The target is a type II toxin-antitoxin system RelE/ParE family toxin from a Chloroflexota bacterium.

Target sequence: MIRFYKDLETGVQPARVWLDGLSSDDEPKKLAALAAVQHVLAVHGIDVCETEWGKNLGNSLYEFRVRHPAGAIRNMFPLPGQASKDLRMGAEPTKILLRIFFTTYGAGFLLLLSGYDKATDPSKGRQKREMKKAAEMAAKAKRGLRARQRDLARRALKK

Starting binder sequence: SLEERFKEFLETELGVEDISDEKVRAFLREFKEYAQKKGPEKLDAEDYLDIFFKTAKERGIKFQGVFVEADVVEDLLEILVEAAYS

Predicted structure:
Amino acid sequence: MIRFYKDLETGVQPARVWLDGLSSDDEPKKLAALAAVQHVLAVHGIDVCETEWGKNLGNSLYEFRVRHPAGAIRNMFPLPGQASKDLRMGAEPTKILLRIFFTTYGAGFLLLLSGYDKATDPSKGRQKREMKKAAEMAAKAKRGLRARQRDLARRALKK
Amino acid sequence: SLEERFKEFLETELGVEDISDEKVRAFLREFKEYAQKKGPEKLDAEDYLDIFFKTAKERGIKFQGVFVEADVVEDLLEILVEAAYS
């Protein structure tokens, strides 16, 4: 199952904001990202890291890689009951080179942290900054979940 | 009841279909046994979630939906901690 990270102080979900921003810059990239998340990441989870679709970055940080347009993704990874044809498949040839950083809550939940369009800025310095920001989000999310569990356990013992 | 809350949660938030009250009771019993065996005070949040998914897999429970609501993990964790200490 997939969830967006939310900054508890601002209420901002950086990966969601980034995905929404793709439609204002380049709709084929947004369609590819959504298709990849729905058809590949949601089905295979962290097992994408055993393939070209993902990389384990260490410390429960993972990178999901989107390198194909939406129609190609849906064709390679069809879903039952999703036979609808995307009529916009014949749009402009666009270089798709997206990175979506995520972490896990155990084996069953994936938490989307942030996104990065490598086609727009392929520099290694930018990539390292984005990885560091994602790592900080992952650590903050894990600390928050641990704090919630400790509070719940404390309340349970008072009964 | 916790059983009723858990069934409602499975059906509404995780898209579990056609689950009987007996399957829900068996799930909670098996989950509680695993949590109690390890000691609920020794489990962190990810341990609770891993036991949950292990129990679901062993009982053949299939989840629906690609995206979950923002608070689903925290709400699930509340149910699981309550079950472990019940």
């Amino acid at each position: 199952m997939i969830r967006f990270y939310k900054d508890l102080e601002t209420g901002v979900q950086p990966a969601r904001v980034w995905l929404d921003g793709l439609s204002s810059d380049d709709e084929p990239k947004k369609l590819a990202a959504l298709a990849a998340v729905q058809h590949v990441l949601a089905v295979h989870g962290i097992d994408v890291c055993e393939t070209e679709w993902g990389k384990n970055l260490g410390n429960s940080l993972y990178e999901f890689r989107v390198r194909h347009p939406a129609g190609a993704i849906r064709n390679m990874f069809p879903l039952p009951g999703q036979a609808s044809k995307d009529l916009r498949m014949g749009a402009e040839p666009t270089k798709i080179l997206l990175r979506i950083f995520f972490t896990t809550y155990g084996a069953g939940f994936l938490l989307l942290l942030s996104g990065y369009d490598k086609a727009t800025d392929p520099s290694k310095g930018r990539q390292k900054r984005e990885m560091k920001k994602a790592a900080e989000m992952a650590a903050k999310a894990k600390r928050g979940l641990r704090a919630r569990q400790r509070d719940l356990a404390r309340r349970a013992l008072k009964k | 009841s916790l059983e009723e809350r858990f069934k409602e949660f499975l059906e509404t938030e995780l898209g579990v279909e056609d689950i009987s009250d007996e399957k829900v009771r068996a799930f909670l019993r098996e989950f509680k046994e695993y949590a109690q065996k390890k000691g609920p005070e020794k489990l962190d949040a990810e341990d609770y979630l891993d036991i949950f998914f292990k129990t679901a897999k062993e009982r053949g429970i299939k989840f629906q939906g690609v995206f979950v609501e923002a608070d689903v993990v925290e709400d699930l964790l509340e149910i699981l901690v309550e079950a472990a200490y019940s």

All structures and binding outcomes described here are computational predictions, and none has been tested by experiment.

In the first candidate, Glu69Asp and Val81Pro render the binder far less potent in predicted binding than the starting design, which remains the reference. Binder Glu69 only grazes target Arg3 from a loop, whereas Val81, in the fourth helix, rests against target Leu152 and Ala153. The candidate cannot be placed reliably on the target. Proline lacks a backbone amide hydrogen and may disrupt the helix, although its effect is not separated from that of Asp69.

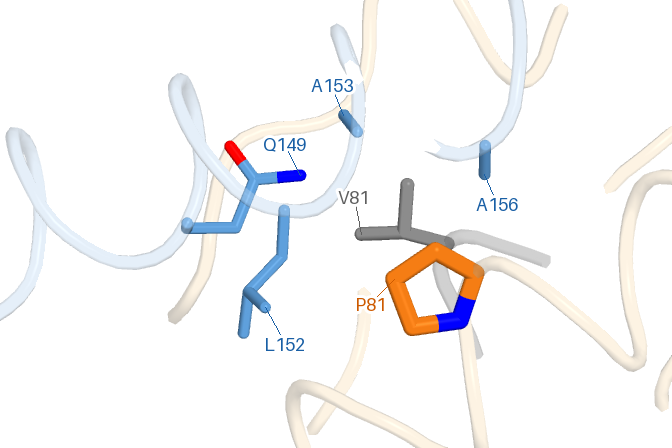
Val81Pro near target Gln149, Leu152, Ala153 and Ala156, with the old side chain in gray, the new one in orange and target residues in blue. Each close-up shows one of several predicted models, with close polar atoms joined by dashes; a bond that most other predictions lack is treated as absent in the text.

The next candidate combines Leu14Met, Asp44Tyr and Tyr85Glu: predicted binding deteriorates sharply, and the reference stands. In the reference, Leu14 of the first helix touches target Met1, the loop residue Asp44 skims target Gln149, and Tyr85 of the fourth helix covers target Ala153, Ala156 and Leu157. No dependable binding mode emerges. A charged glutamate would plausibly suit that nonpolar patch poorly.

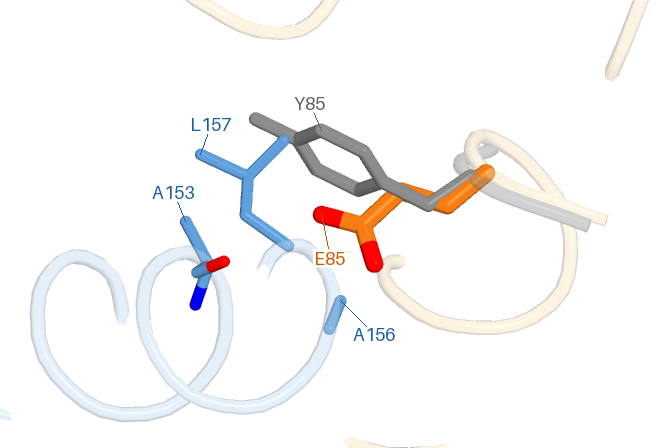
Tyr85Glu beside target Ala153, Ala156 and Leu157, with the variant laid onto the earlier design's pose.

The binder bearing Asp50Asn and Glu82Phe outperforms the reference in predicted binding, and both substitutions are carried forward. In the third helix, Asn50 keeps the hydrogen bond that aspartate makes to the backbone of target Ala107 and adds contact with target Gly106. In the fourth, Phe82 reaches target Ala156, where glutamate has no persistent partner. A neutral amide may be easier to bury and an aromatic ring extends the nonpolar surface, so either could account for the gain.

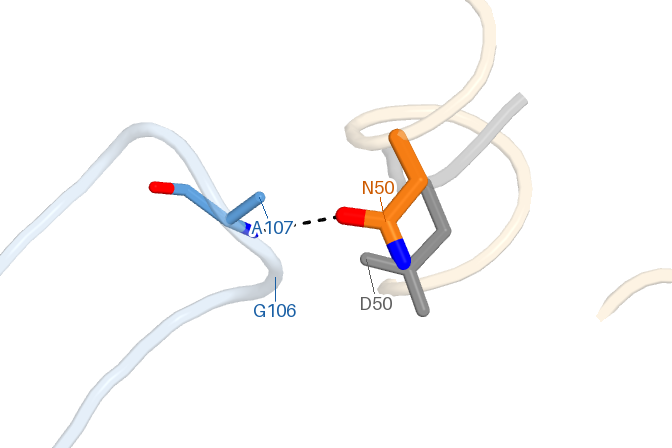
Asp50Asn beside target Gly106 and Ala107.

With Tyr48His, Phe53Met and Leu77Ile applied, modelled binding is reduced, and the reference is kept. In the third helix, His48 preserves the contact with target Gln149, while Met53 retains target Gly108 and Phe109 but loses Met1. In the fourth, Ile77 holds only Gln149, giving up target Leu145 and Leu152. Binder Phe52 gains contact with Phe109, but binder Glu74 loses its salt bridge to target Arg3. Thinner nonpolar packing is a likely cause, with isoleucine's branching close to the backbone perhaps limiting its reach.

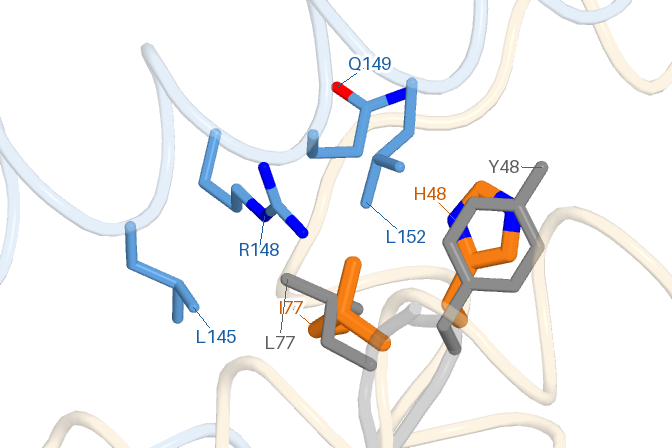
Leu77Ile and Tyr48His with target Leu145, Arg148, Gln149 and Leu152.

Ala70Arg and Val73Phe render the binder less potent in the prediction, and neither is retained. The backbone of binder Ala70, in a loop, forms a hydrogen bond with target Arg3, whereas Arg70 has no lasting contact. Phe73, in the fourth helix, adds target Leu111 to valine's partners Arg3, Tyr105 and Phe109, and binder Val72 gains Arg3. However, binder Phe53 and Val68 leave target Met1, and binder Val66 loses its backbone hydrogen bond with target Ile2. The bulky ring, or charge repulsion between the arginines, may push the binder off the target's first strand.

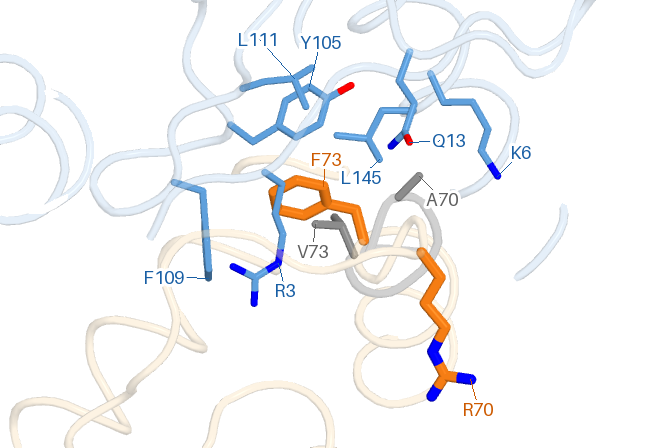
Val73Phe and Ala70Arg among target Arg3, Lys6, Gln13, Tyr105, Phe109, Leu111 and Leu145.

Glu46Arg is then paired with Leu76Met: computed binding deteriorates greatly against the reference, which is unchanged. Glu46, in the binder's third helix, lies against target Tyr105 and Gly106, hydrogen-bonds to the Gly106 backbone and forms a salt bridge with target Lys142. Leu76, in the fourth, touches target Phe109. The candidate's position is unresolved, but arginine would be expected to replace attraction to Lys142 with repulsion.

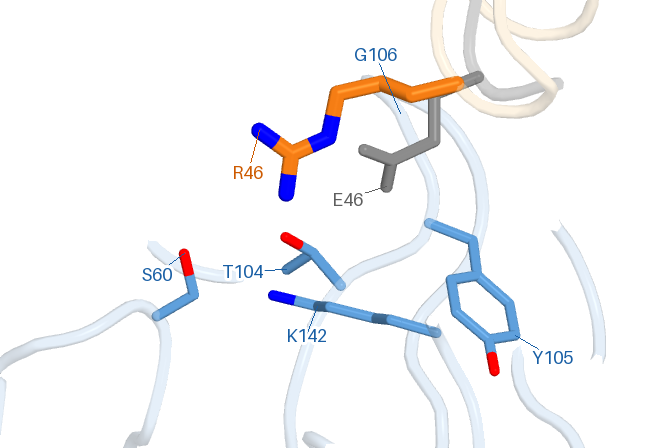
Glu46Arg near target Ser60, Thr104, Tyr105, Gly106 and Lys142.

The binder bearing Glu46Asp and Tyr85Thr underperforms the reference in predicted binding and is set aside. Aspartate keeps the charge that faces target Lys142 on a shorter side chain, while threonine offers much less surface than tyrosine to target Ala153, Ala156 and Leu157. Without a trustworthy model of the complex, the loss cannot be assigned to either substitution.

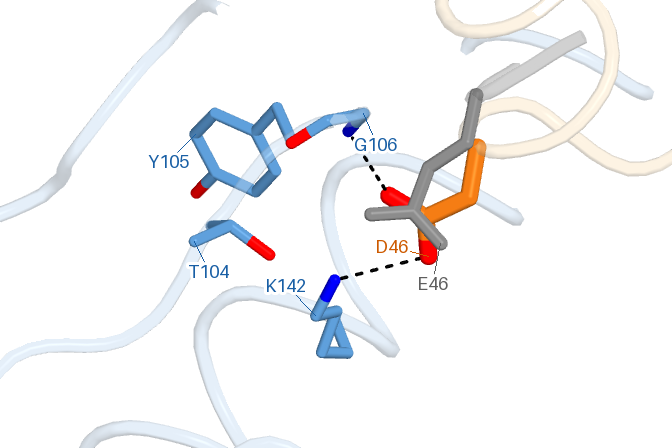
Glu46Asp near target Thr104, Tyr105, Gly106 and Lys142.

With Phe53Tyr and Leu77Asn applied, binding is expected to be greatly reduced, so the reference stays. Binder Phe53 lies against target Met1, Gly108 and Phe109, and binder Leu77 against target Leu145, Gln149 and Leu152. The candidate has no well-defined placement. Both substitutions bring polar groups into largely nonpolar surroundings, where they may shed water without finding hydrogen-bond partners.

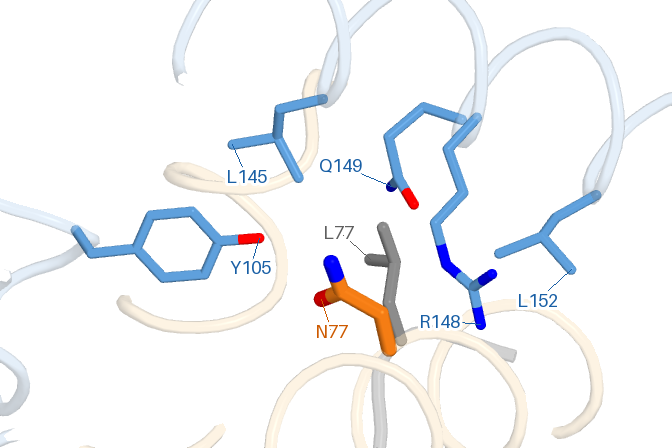
Leu77Asn among target Tyr105, Leu145, Arg148, Gln149 and Leu152.

Leu43Pro and Glu78Lys render the binder much less potent in predicted binding, and both are discarded. In the reference, the loop residue Leu43 makes a backbone hydrogen bond to target Gln149, while Glu78, in the fourth helix, touches target Leu152 and pairs with Arg155. How the candidate docks is uncertain. Proline could distort the loop, and lysine would set a positive charge against an arginine-rich target helix.

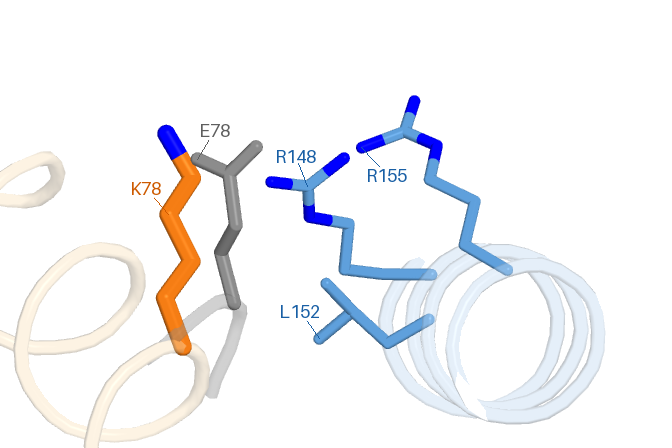
Glu78Lys beside target Arg148, Leu152 and Arg155.

Another candidate carries Glu46Lys, Phe63Met and Val81Lys: modelled binding deteriorates steeply, leaving the reference in place. The substitutions remove the acid facing target Lys142, a loop aromatic touching target Met1, and the valine against target Leu152 and Ala153. No credible arrangement is found. Two added lysines probably suit this basic surface poorly, and Lys46 repeats the charge reversal of Arg46.

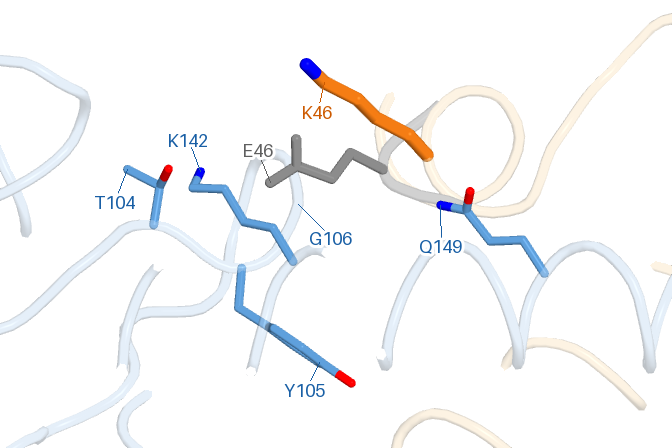
Glu46Lys near target Thr104, Tyr105, Gly106, Lys142 and Gln149.

The binder bearing Glu46Gln and Tyr85Trp is predicted to underperform the reference and is not pursued. Glutamine resembles glutamate in shape but cannot form the salt bridge with target Lys142. Tryptophan keeps an aromatic ring for target Ala153, Ala156 and Leu157, though it may be too large. The modelled complex is too uncertain to distinguish these explanations.

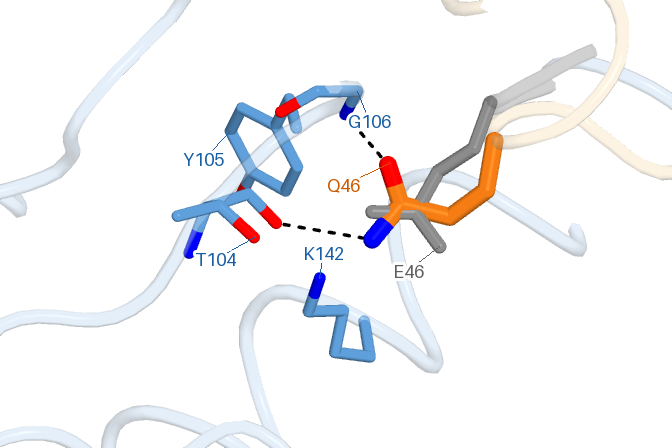
Glu46Gln near target Thr104, Tyr105, Gly106 and Lys142.

With Ala45Met and Glu46Met applied, computed binding is strongly reduced, and the reference is retained. Ala45, in the binder's third helix, sits close to target Leu145 and Gln149, where a long side chain could crowd the interface. Met46 can reproduce neither glutamate's salt bridge nor its side-chain hydrogen bonding. Both readings are inferences, since the candidate does not settle into a reliable position.

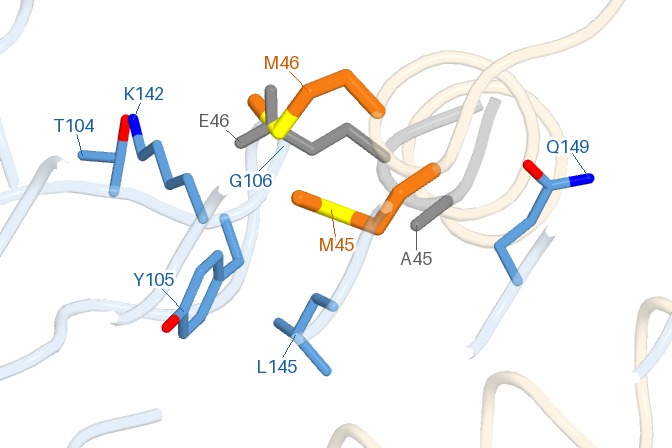
Glu46Met and Ala45Met with target Thr104, Tyr105, Gly106, Lys142, Leu145 and Gln149.

Glu46Gln and Glu78Arg render the binder far less potent in the prediction, and the reference again stands. They remove the acidic partners of target Lys142 and Arg155, and no convincing complex results. The loss exceeds that of Glu46Gln with Tyr85Trp, suggesting that a positive charge at binder position 78 is less tolerable than a larger ring at 85.

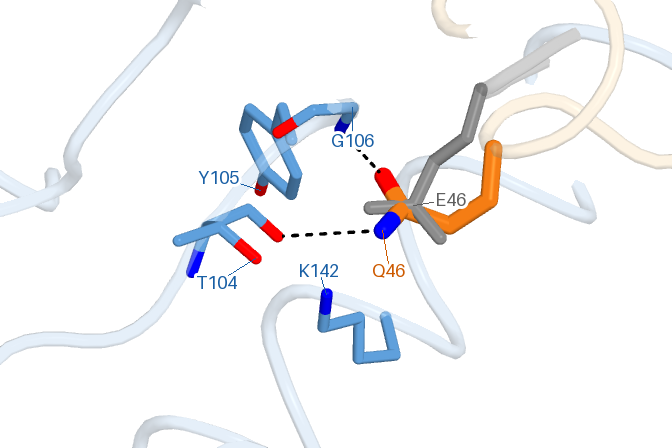
Glu46Gln with target Thr104, Tyr105, Gly106 and Lys142.

Glu46Asp is next combined with Leu49Phe: predicted binding improves greatly, and this candidate becomes the reference. Asp46 no longer touches target Tyr105 but keeps the Gly106 backbone hydrogen bond and the Lys142 salt bridge. One helical turn away, Phe49 retains leucine's contacts with target Tyr105 and Phe109 and also reaches Leu145. Elsewhere, binder Glu13 pairs with target Arg3, binder Phe52 meets target Phe109, and binder Val66 forms a backbone hydrogen bond with target Leu110, while binder Leu14, Phe53 and Phe63 leave target Met1.

The ring may fill a nonpolar recess more completely while the shorter acid preserves the polar anchor. Because Glu46Asp also appears in a poorer candidate, with Tyr85Thr, its value probably depends on the accompanying residues.

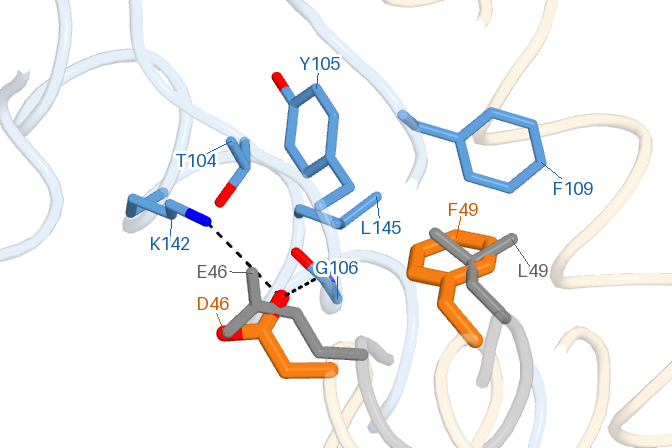
Glu46Asp and Leu49Phe among target Thr104, Tyr105, Gly106, Phe109, Lys142 and Leu145.

The binder bearing Phe49Leu and Phe67Ile underperforms this reference in modelled binding, so both phenylalanines are kept. Leu49 touches only target Tyr105, losing Phe109 and Leu145. In the binder's loop, Ile67 retains target Leu41, Ala42, Leu110 and Leu112 but loses Ile2, Arg3 and Val37. A new contact between binder Leu14 and target Phe109 apparently does not compensate. The result suggests that aromatic bulk matters at one or both sites.

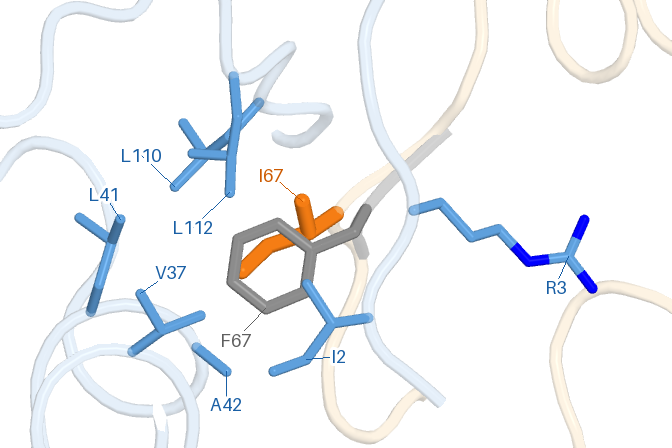
Phe67Ile among target Ile2, Arg3, Val37, Leu41, Ala42, Leu110 and Leu112.

With Gly65Ala, Glu69Arg and Ala70Asp applied, predicted binding is enhanced, and all three loop substitutions enter the reference. Ala65 touches target Met1, replacing glycine's backbone hydrogen bond with target Ala42. Arg69 only brushes target Arg3, against which glutamate rests. Ala70 has no stable contact in the preceding reference, whereas Asp70 makes a backbone hydrogen bond to Arg3, a salt bridge with target Lys6 and a hydrogen bond to target Gln13.

Binder Leu14 and Phe53 regain target Met1, and Leu14 also meets target Phe109. The contacts of binder Glu13, Phe49 and Asn50 with target Arg3, Leu145 and Gly106, respectively, are lost. An acid facing a basic patch is a plausible source of the gain, consistent with the poorer Arg70 candidate, although no variant isolates it.

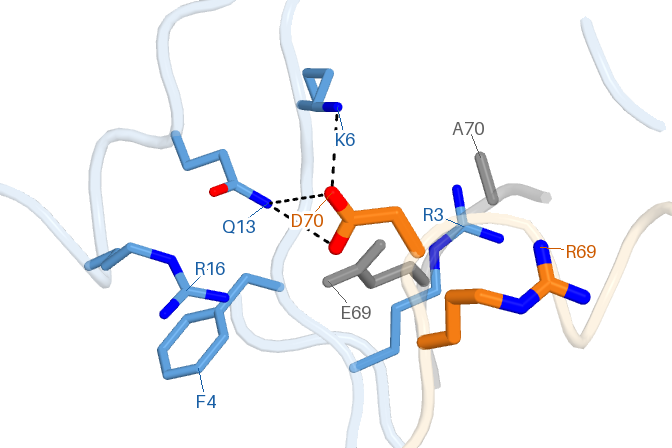
Ala70Asp and Glu69Arg near target Arg3, Phe4, Lys6, Gln13 and Arg16, with the old binder laid onto the new pose.

This candidate is the best design overall, with a confidently modelled interface and far better predicted binding than the start. It carries Glu46Asp, Leu49Phe, Asp50Asn, Gly65Ala, Glu69Arg, Ala70Asp and Glu82Phe.

Final binder sequence: SLEERFKEFLETELGVEDISDEKVRAFLREFKEYAQKKGPEKLDADDYFNIFFKTAKERGIKFQAVFVRDDVVEDLLEILVFAAYS

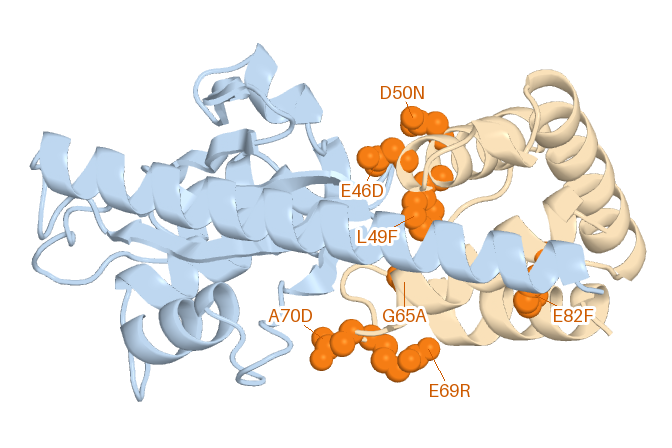
The whole final complex, with the target in pale blue, the binder in pale orange and the side chains that differ from the start as orange spheres.

Against this target, the predictions favor nonpolar packing flanked by acidic anchors. Binder Phe49, Phe53, Val73 and Leu76 gather around target Phe109, while Leu77, Val81, Phe82 and Tyr85 follow the target helix from Leu145 to Leu157, with a small Ala45 beside Leu145. In the binder's loop, Val66 and Val68 pair through their backbones with target Ile2, and Phe67 supplies an aromatic ring against target Ile2, Phe4 and Val37. Acids are favored at binder positions 46, 70, 74 and 78, opposite target Lys142, Lys6, Arg3 and Arg155, respectively, and Asn50 hydrogen-bonds to the target's Ala107 backbone.

The predictions disfavor neutral or positive side chains at binder position 46, positive ones at 70, 78 and 81, proline at 43 or 81, extra bulk at 45 or 73, smaller side chains at 49 or 67, and replacement of Phe53, Leu77 or Tyr85. Because every candidate changes several residues together, these preferences are inferred from combinations and remain provisional for any single position.